Client: The target is a DUF739 family protein from Vagococcus, possibly a single domain of it: MEEIVYFDYSELRGRFRSRGFTQEELAKSLKMSKTSLSNKLNNKARFDSIEILALSSILGICDDDISLYFFKVSVQKTELKELV

My starting antibody Fv is: VH: QVQLLESGGKLVKPGGSLRLSCAASGFTFSDYDMIWIRQAPGKGLEWISYIFSDSDEAIYADSLMGRFTISRDNAKNSLYLQMNSLRTEDTAVYYCARVPKLSYSSGSFGDYIDHWGQGTLVTVSS VL: DIVMTQSPLSLPVTPGEPASISCRSSQSLSLKYFKGMLEWYLQKPGQSPQLLIYLASNRASGVPDRFSGSGSGTDFTLKISRVEAEDAGVYYCMQSLGSEFTFGGGTKVEIK

Predicted structure:
């Protein structure tokens, strides 16, 4: 059984919605396309460190909480994704 | 060396259409977001539109909704502005400009304009 | 939209003297890790604008060190320690925080 590491962005999604952002509005504030932000939130691409700092600043995320929003690991079992 | 060269500005009658072009060289065009900015004679600078490098998605100033369309052709290193239903108040020098992406190489959160073209004059007059 | 207000509108300066230009925004442009999402541009007569200062205080490449930017929150200043003849032109501030870029009205620096 293989395990695939994904980052769980559920807390990040909750945070920006609670601060009044739609995903589109958040992307505009980052000067990031909607497609690029969606890919990152869905683990199809990665946030870089500057993007994490920018998001933290815009959303008022404390340094101590960065791991909750960006580095919460979600392990998915390969039997659910079955790679043949 | 970064170069941005606008073209297509000319005299057009009110209600007319015009397409501006911007030829880019000296950098990897497909890595950069691009914008159009205008300056009416004797006036200040006004942002028009923004196009992303990675999706052809675009943002427009609210005052220009529905009349202008930004586009890009990454294979030709070219940026375009289609202007329809032109009005006398659209008379301006039109600049294309380059926006660096969020920069991991500089350590800066950068949404600023780092290079401007020479501009092309559009005159809308009866 | 974030409104940008520059002062003065016109600034006659004797060569060798300092100059100071103010830019005020309708809301804070500061972020936790960034002093201000504010840029300064110079448009010399007959030319397109050129970047002088980005992120409130960083000089763009090739910009002489007589130019400096400062400020935070809603109040930003561009200073020229000793004005030279080639510094003549219109100076614009621009905010880069909002979803739309907005510019100050410009400050015309004239060399007497």
């Amino acid at each position: 059984m293989e395990e695939i590491v994904y980052f769980d962005y559920s807390e990040l999604r909750g945070r920006f919605r609670s601060r009044g952002f739609t995903q589109e509005e958040l992307a505009k504030s980052l000067k990031m396309s909607k497609t690029s932000l969606s890919n990152k939130l869905n683990n199809k691409a990665r946030f870089d460190s500057i993007e994490i700092l920018a998001l933290s600043s815009i959303l008022g995320i404390c340094d101590d909480d960065i791991s909750l929003y960006f580095f919460k690991v979600s392990v998915q079992k390969t039997e659910l994704k079955e790679l043949v | 060396q970064v170069q941005l060269l606008e073209s297509g500005g000319k005299l057009v009658k009110p209600g007319g259409s015009l397409r501006l072009s911007c030829a880019a060289s000296g950098f990897t065009f497909s890595d950069y977001d691009m914008i159009w900015i205008r300056q009416a004679p004797g006036k200040g600078l006004e942002w028009i539109s923004y196009i992303f490098s990675d999706s052809d998605e675009a943002i427009y100033a609210d005052s220009l909704m529905g009349r202008f369309t930004i586009s890009r052709d990454n294979a030709k290193n070219s940026l375009y502005l289609q202007m329809n239903s032109l009005r006398t108040e659209d008379t301006a020098v039109y600049y294309c400009a380059r926006v660096p992406k969020l920069s991991y190489s500089s350590g800066s959160f950068g949404d600023y304009i780092d290079h401007w073209g020479q501009g092309t004059l559009v005159t809308v007059s009866s | 939209d974030i409104v940008m207000t520059q002062s003065p509108l016109s600034l006659p300066v004797t060569p060798g003297e300092p100059a100071s230009i103010s830019c005020r925004s309708s809301q804070s442009l500061s972020l936790k890790y960034f002093k201000g999402m504010l840029e300064w541009y110079l448009q010399k007569p007959g030319q397109s604008p050129q970047l002088l200062i980005y992120l409130a205080s960083n000089r763009a490449s090739g910009v002489p060190d007589r130019f400096s930017g400062s400020g935070s929150g809603t109040d930003f200043t561009l200073k020229i320690s000793r004005v030279e003849a080639e510094d003549a032109g219109v100076y614009y501030c621009m905010q880069s925080l909002g979803s739309e870029f907005t510019f100050g009205g410009g400050t015309k620096v004239e060399i007497k």

Where does it sit?

Consultant: On a mostly helical surface around the target's K31–S33 loop. All structures and binding effects here are computed, not measured. Numbering is sequential along each chain, and binder residues carry VH or VL.

VH F52 lies over that loop, while VH D54 and E57 hydrogen-bond to target S33 and the K34 backbone. CDR-L3 meets target K28 and K31, VH F109 touches target A54, and CDR-L1 reaches target L53, S57 and D63.

Client: Categorise VH I59→V/VL L31→V: affinity-enhancing, affinity-reducing or neutral?

Consultant: Affinity-reducing, by prediction. VH I59 rests against target K28, and VL L31 against target S57. Valine is a carbon smaller and may fall short at either spot, but the mutant has no reliable pose to check.

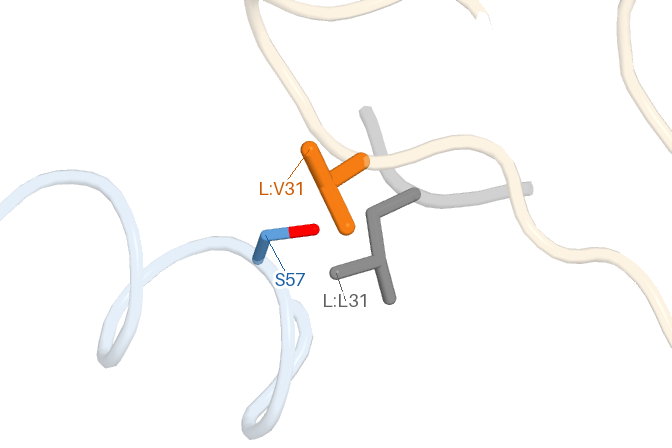
VL L31→V beside target S57, with the old side chain gray, the new one orange and target residues blue. Throughout, dashed lines are the polar contacts of just the one model drawn; some don't hold up in repeat predictions, and the text doesn't count them.

Client: How would you classify VH A58→S/G110→S/D111→T/VL E100→P?

Consultant: As predicted to reduce affinity. Only VH D111 has a steady contact beforehand, with target K31. Threonine removes a negative charge near that lysine, but with four mutations and an uncertain pose, the cause stays open.

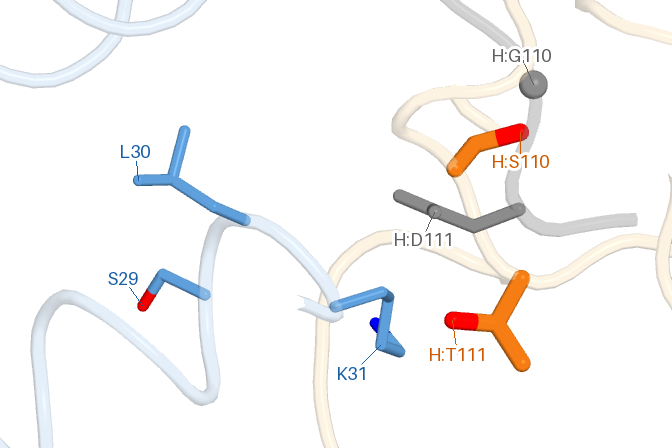
VH D111→T/G110→S near target S29, L30 and K31.

Client: Suppose someone swaps in VH F52→M/S108→A/VL Y33→L/S99→H. Is that an upgrade?

Consultant: No, a predicted downgrade, with no dependable pose. VH S108 only grazes target I50, and VL S99 touches target K28. The likelier costs are the lost rings: VH F52 covers target K31–S33, and VL Y33 lies on target L53 while hydrogen-bonding to D63, which leucine's side chain cannot do.

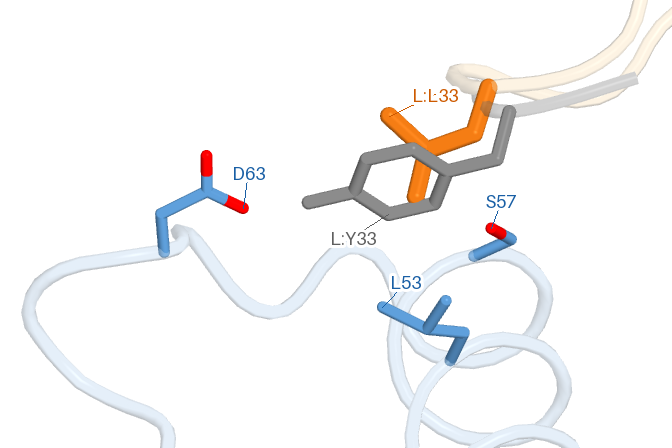
VL Y33→L with target L53, S57 and D63.

Client: Which category fits VH S108→G/VL S99→F?

Consultant: Affinity-enhancing, in the model, so this becomes the working design. VL F99 spans target K28 and K31, where serine reached only K28; a ring suits the long hydrocarbon stems of lysines. VH 108 moves from brushing target I50 to brushing K31, M32, S36 and E51.

Nearby, VH L102 gains target I50 and VH S103 hydrogen-bonds to target E51, though VL G98 loses its backbone bond to target K31. Glycine may let CDR-H3 settle differently, but the two mutations' effects can't be separated.

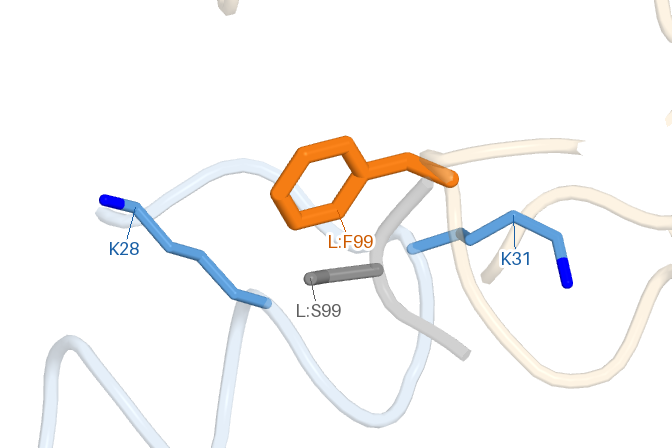
VL S99→F with target K28 and K31.

Client: Classify VH D54→G/Y104→L against that working design.

Consultant: Strongly affinity-reducing, as computed. Glycine deletes the carboxylate that hydrogen-bonds to target S33. VH Y104 bonds to target D48 through its backbone, which leucine could in principle keep. That makes VH D54 the clearer suspect, though the mutant can't be placed with confidence.

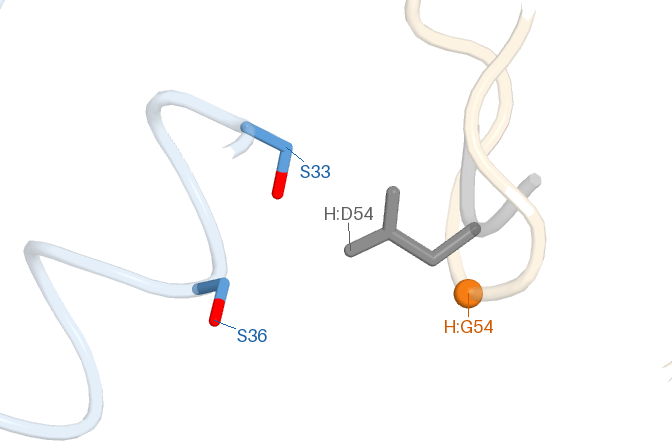
VH D54→G near target S33 and S36.

Client: Would VH D33→S/E57→Q/VL S96→K/L97→P be an upgrade?

Consultant: No, a large predicted downgrade, and the pose is unresolved. VH D33 and VL L97 skim target K31, VL S96 bonds to it through the backbone, and VH E57 lies on target S33 and K34. Removing two acids and adding a lysine probably suits this lysine-rich patch poorly, and proline may distort CDR-L3.

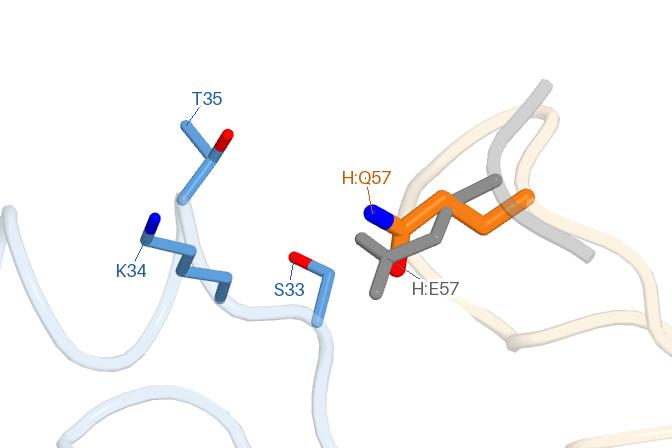
VH E57→Q with target S33, K34 and T35.

Client: Categorise VH E57→D/S106→Y.

Consultant: Affinity-reducing, by prediction. Aspartate keeps the charge beside target K34 on a shorter arm. Tyrosine adds bulk where the VH S106 backbone bonds to target K40. Without a trustworthy pose, I can't say which matters.

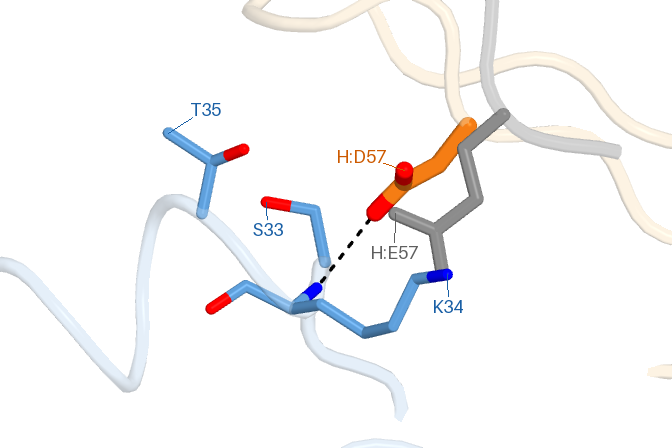
VH E57→D with target S33, K34 and T35.

Client: How do you class VH G107→A/VL L31→F?

Consultant: As sharply reducing predicted affinity. The VH G107 backbone hydrogen-bonds to target S36, and even a methyl group could crowd so close an approach. Phenylalanine may also fit less well than leucine against target S57. Both are inferences, since no firm pose emerges.

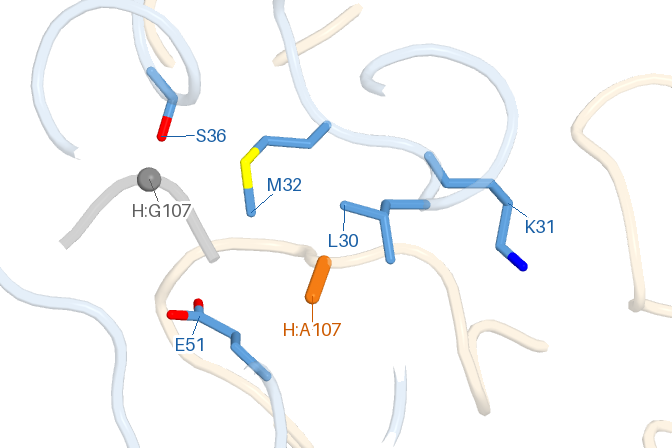
VH G107→A among target L30, K31, M32, S36 and E51.

Client: Suppose we use VH G110→F/VL F34→K. An upgrade?

Consultant: No, a steep computed downgrade, with the placement in doubt. VH G110 makes a backbone-to-backbone bond with target K31, which a bulky ring could disrupt. VL F34 covers target L53 and A54, a nonpolar patch unlikely to welcome lysine's charge.

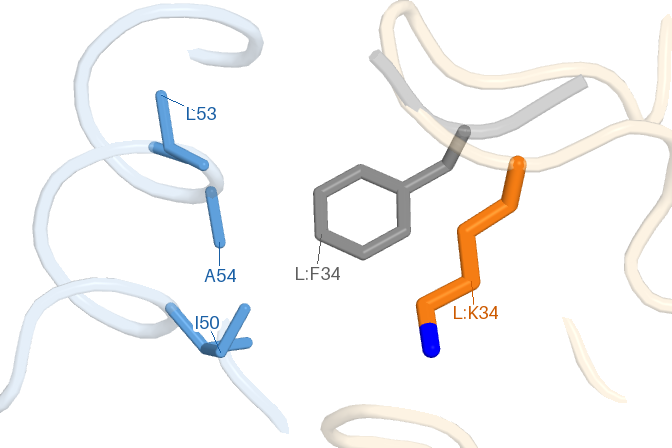
VL F34→K near target I50, L53 and A54.

Client: What category is VL L31→V/F99→L?

Consultant: Affinity-reducing, in the model. Both side chains shrink, one at target S57 and the other across target K28 and K31. Leucine stays hydrophobic but lacks the flat face that may help span both lysines. The new contacts are too uncertain to read.

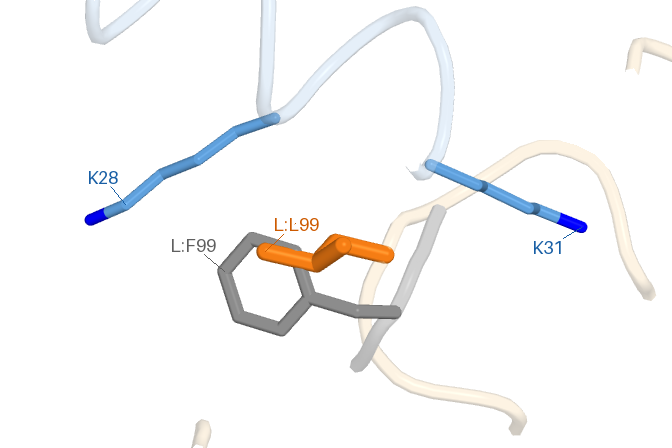
VL F99→L with target K28 and K31.

Client: Classify VH G108→T/VL Y33→F.

Consultant: Heavily affinity-reducing, as predicted, with no settled pose. Phenylalanine keeps a ring for target L53 but drops the hydroxyl that bonds to target D63. Threonine puts a branched side chain where glycine skims target K31, M32, S36 and E51. Either could be costly.

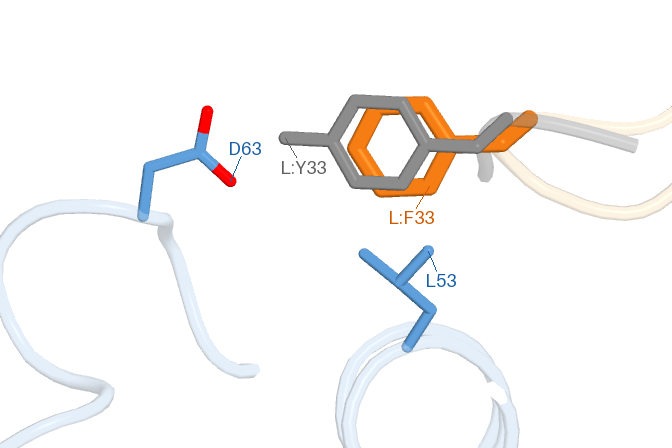
VL Y33→F with target L53 and D63.

Client: Is VH S105→D/D111→F an upgrade?

Consultant: No, a predicted downgrade. VH S105 hydrogen-bonds to target K40, E51 and D48, whereas aspartate holds no steady contact in this mutant. VH 111 trades a backbone bond to target K31 for a glancing touch. VH S103 also loses target E51, and VH E57 leaves target S33. The thinner polar network plausibly explains the drop.

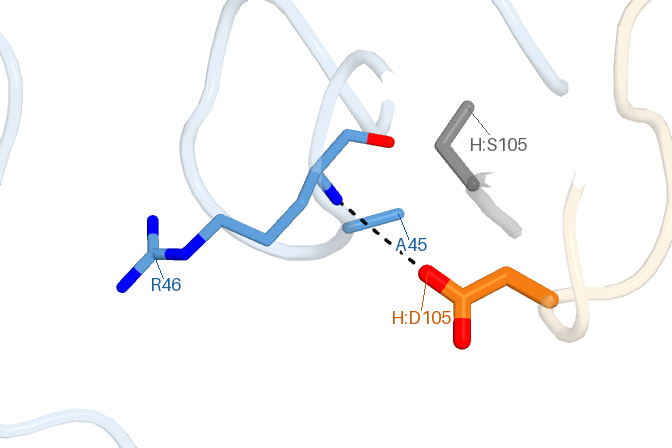
VH S105→D near target A45 and R46.

Client: Categorise VH F109→I/D111→S/VL M37→F/E100→P.

Consultant: Affinity-enhancing, by prediction, and all four carry into the working design. The contacts don't explain why. VH I109 keeps target L30 and A54 but gives up M32, I50 and E51. VH S111 leans on target K31 in place of the backbone bond, VL F37 just reaches that lysine, and VL P100 makes no steady contact. VH L102 and S103 also lose target I50 and E51, respectively. Proline might stiffen CDR-L3, but that is speculation.

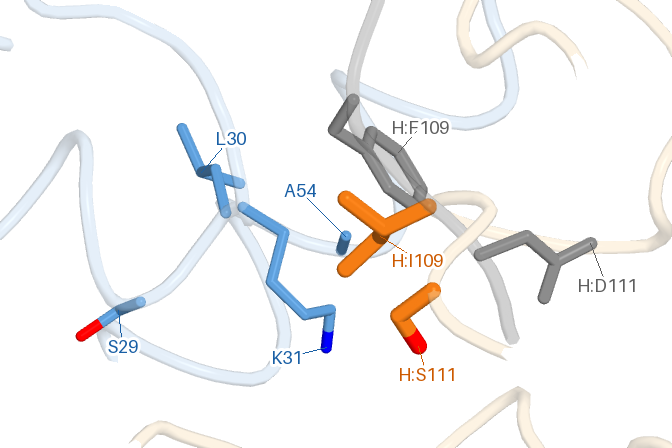
VH F109→I/D111→S with target S29, L30, K31 and A54.

Client: Where would you class VH Y50→D/S103→Y/G108→L/S111→D?

Consultant: As greatly reducing computed affinity. Beforehand, VH Y50 and S103 lightly touch target K31 and D48, respectively, VH S111 rests on target K31, and VH G108 has no steady partner. Two bulky additions may deform CDR-H3, but no credible pose is available to show it.

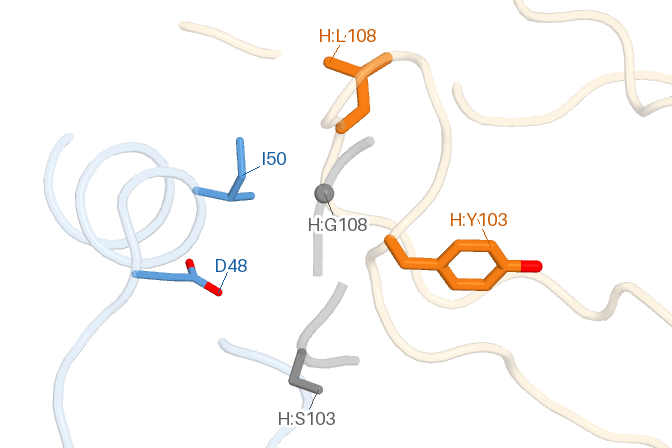
VH G108→L/S103→Y near target D48 and I50.

Client: Suppose someone combines VH E57→D/S105→D. Would that be an upgrade?

Consultant: Yes, a predicted upgrade, and the new working design. VH D57 keeps glutamate's contacts and adds a salt bridge to target K34. VH S105 has no steady contact in the preceding design, while D105 pairs with target K40, despite like charges nearby at D48 and E51. VH L102 and S103 regain target I50 and E51, although VH I109 loses target A54 and VH S111 loses target K31.

Each aspartate appeared earlier in a losing mutant, so their value seems to depend on the surrounding residues.

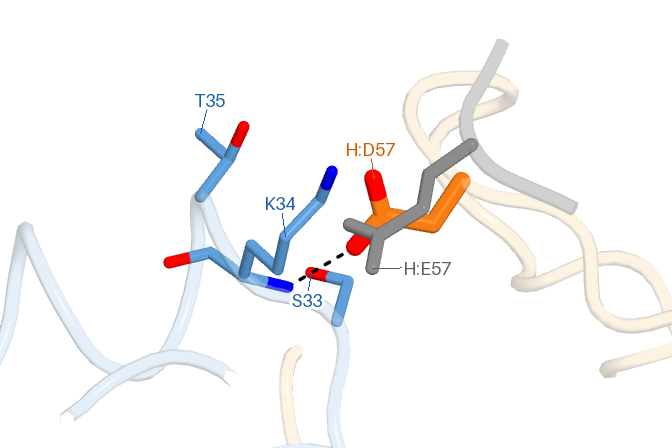
VH E57→D with target S33, K34 and T35.

Client: Categorise VH D57→N/VL F101→L.

Consultant: Severely affinity-reducing, in the model. Asparagine has aspartate's shape but no charge for the salt bridge to target K34, and leucine removes a ring from target K31. Both may contribute; the mutant's position is unclear.

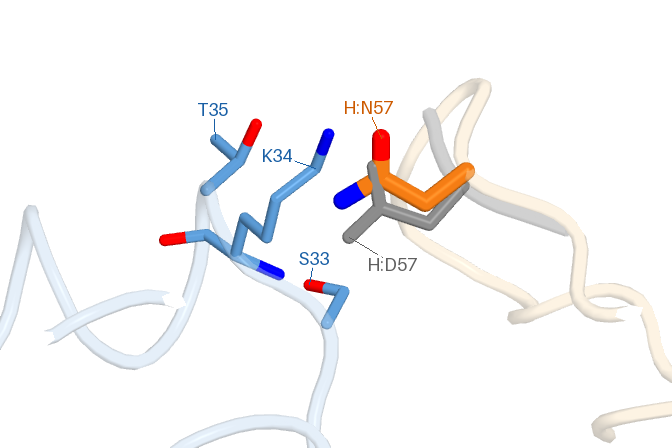
VH D57→N with target S33, K34 and T35.

Client: And how do you classify VH Y104→F/S106→Y?

Consultant: Affinity-reducing, as computed. VH 104 loses its backbone bond to target D48, and VH 106 had no steady contact to lose. Both new rings merely brush target I50, while VH L102 and S103 come off it and VH S103 loses its bond to target E51. VH I109 and S111 gain contact with target K31, and VH I109 with target A54, apparently too little to compensate.

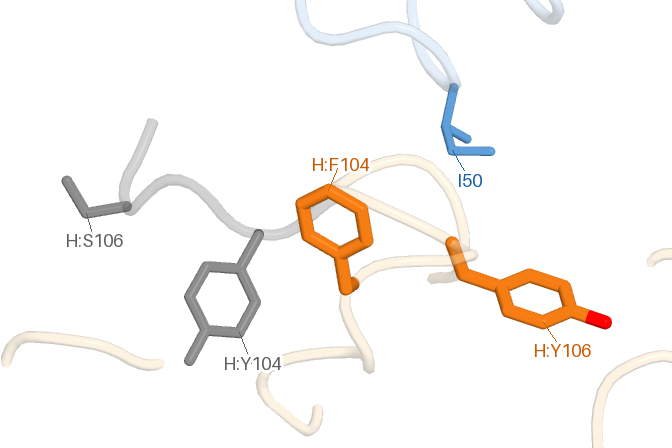
VH Y104→F/S106→Y beside target I50.

Client: Which design comes out best overall?

Consultant: The one carrying VH E57→D/S105→D/S108→G/F109→I/D111→S/VL M37→F/S99→F/E100→P. It has a confidently modelled interface and far better predicted binding than the start: VH: QVQLLESGGKLVKPGGSLRLSCAASGFTFSDYDMIWIRQAPGKGLEWISYIFSDSDDAIYADSLMGRFTISRDNAKNSLYLQMNSLRTEDTAVYYCARVPKLSYDSGGIGSYIDHWGQGTLVTVSS VL: DIVMTQSPLSLPVTPGEPASISCRSSQSLSLKYFKGFLEWYLQKPGQSPQLLIYLASNRASGVPDRFSGSGSGTDFTLKISRVEAEDAGVYYCMQSLGFPFTFGGGTKVEIK

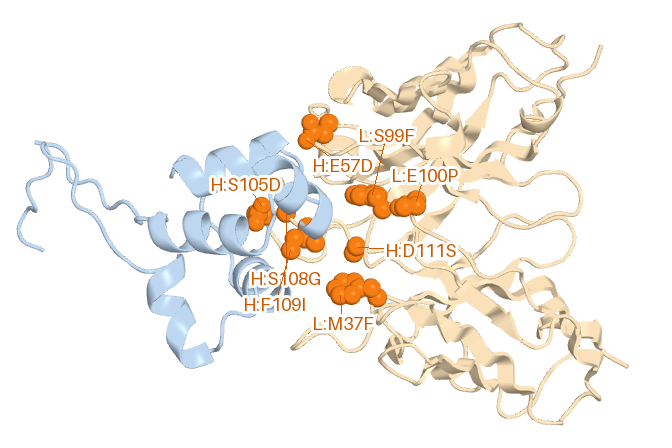
The final complex, with the target pale blue, the binder pale orange and side chains that differ from the start as orange spheres.

Client: So what does this target want from a binder?

Consultant: The predictions favor aromatic rings around target K31, from VH F52 and VL F99 and F101, with backbone bonds from VH G110 and VL S96. They favor acids at VH 54 for target S33, VH 57 for target K34 and, in this CDR-H3 setting, VH 105 for target K40. Target D63 pairs with VL K32 and the hydroxyl of VL Y33.

Nonpolar patches take hydrophobic partners: VL Y33 and F34 on target L53, VH L102 on target I50, and VH I109 on target L30. CDR-H3 seems to need small residues for its close approach, with serine at VH 103 for target E51 and glycine at VH 107, 108 and 110.

The predictions argue against enlarging those glycines, putting tyrosine at VH 106, neutralising VH 54 or 57, stripping the rings around target K31, or replacing VL L31, Y33 or F34. Every mutant changes several residues, so each single-position preference remains an inference.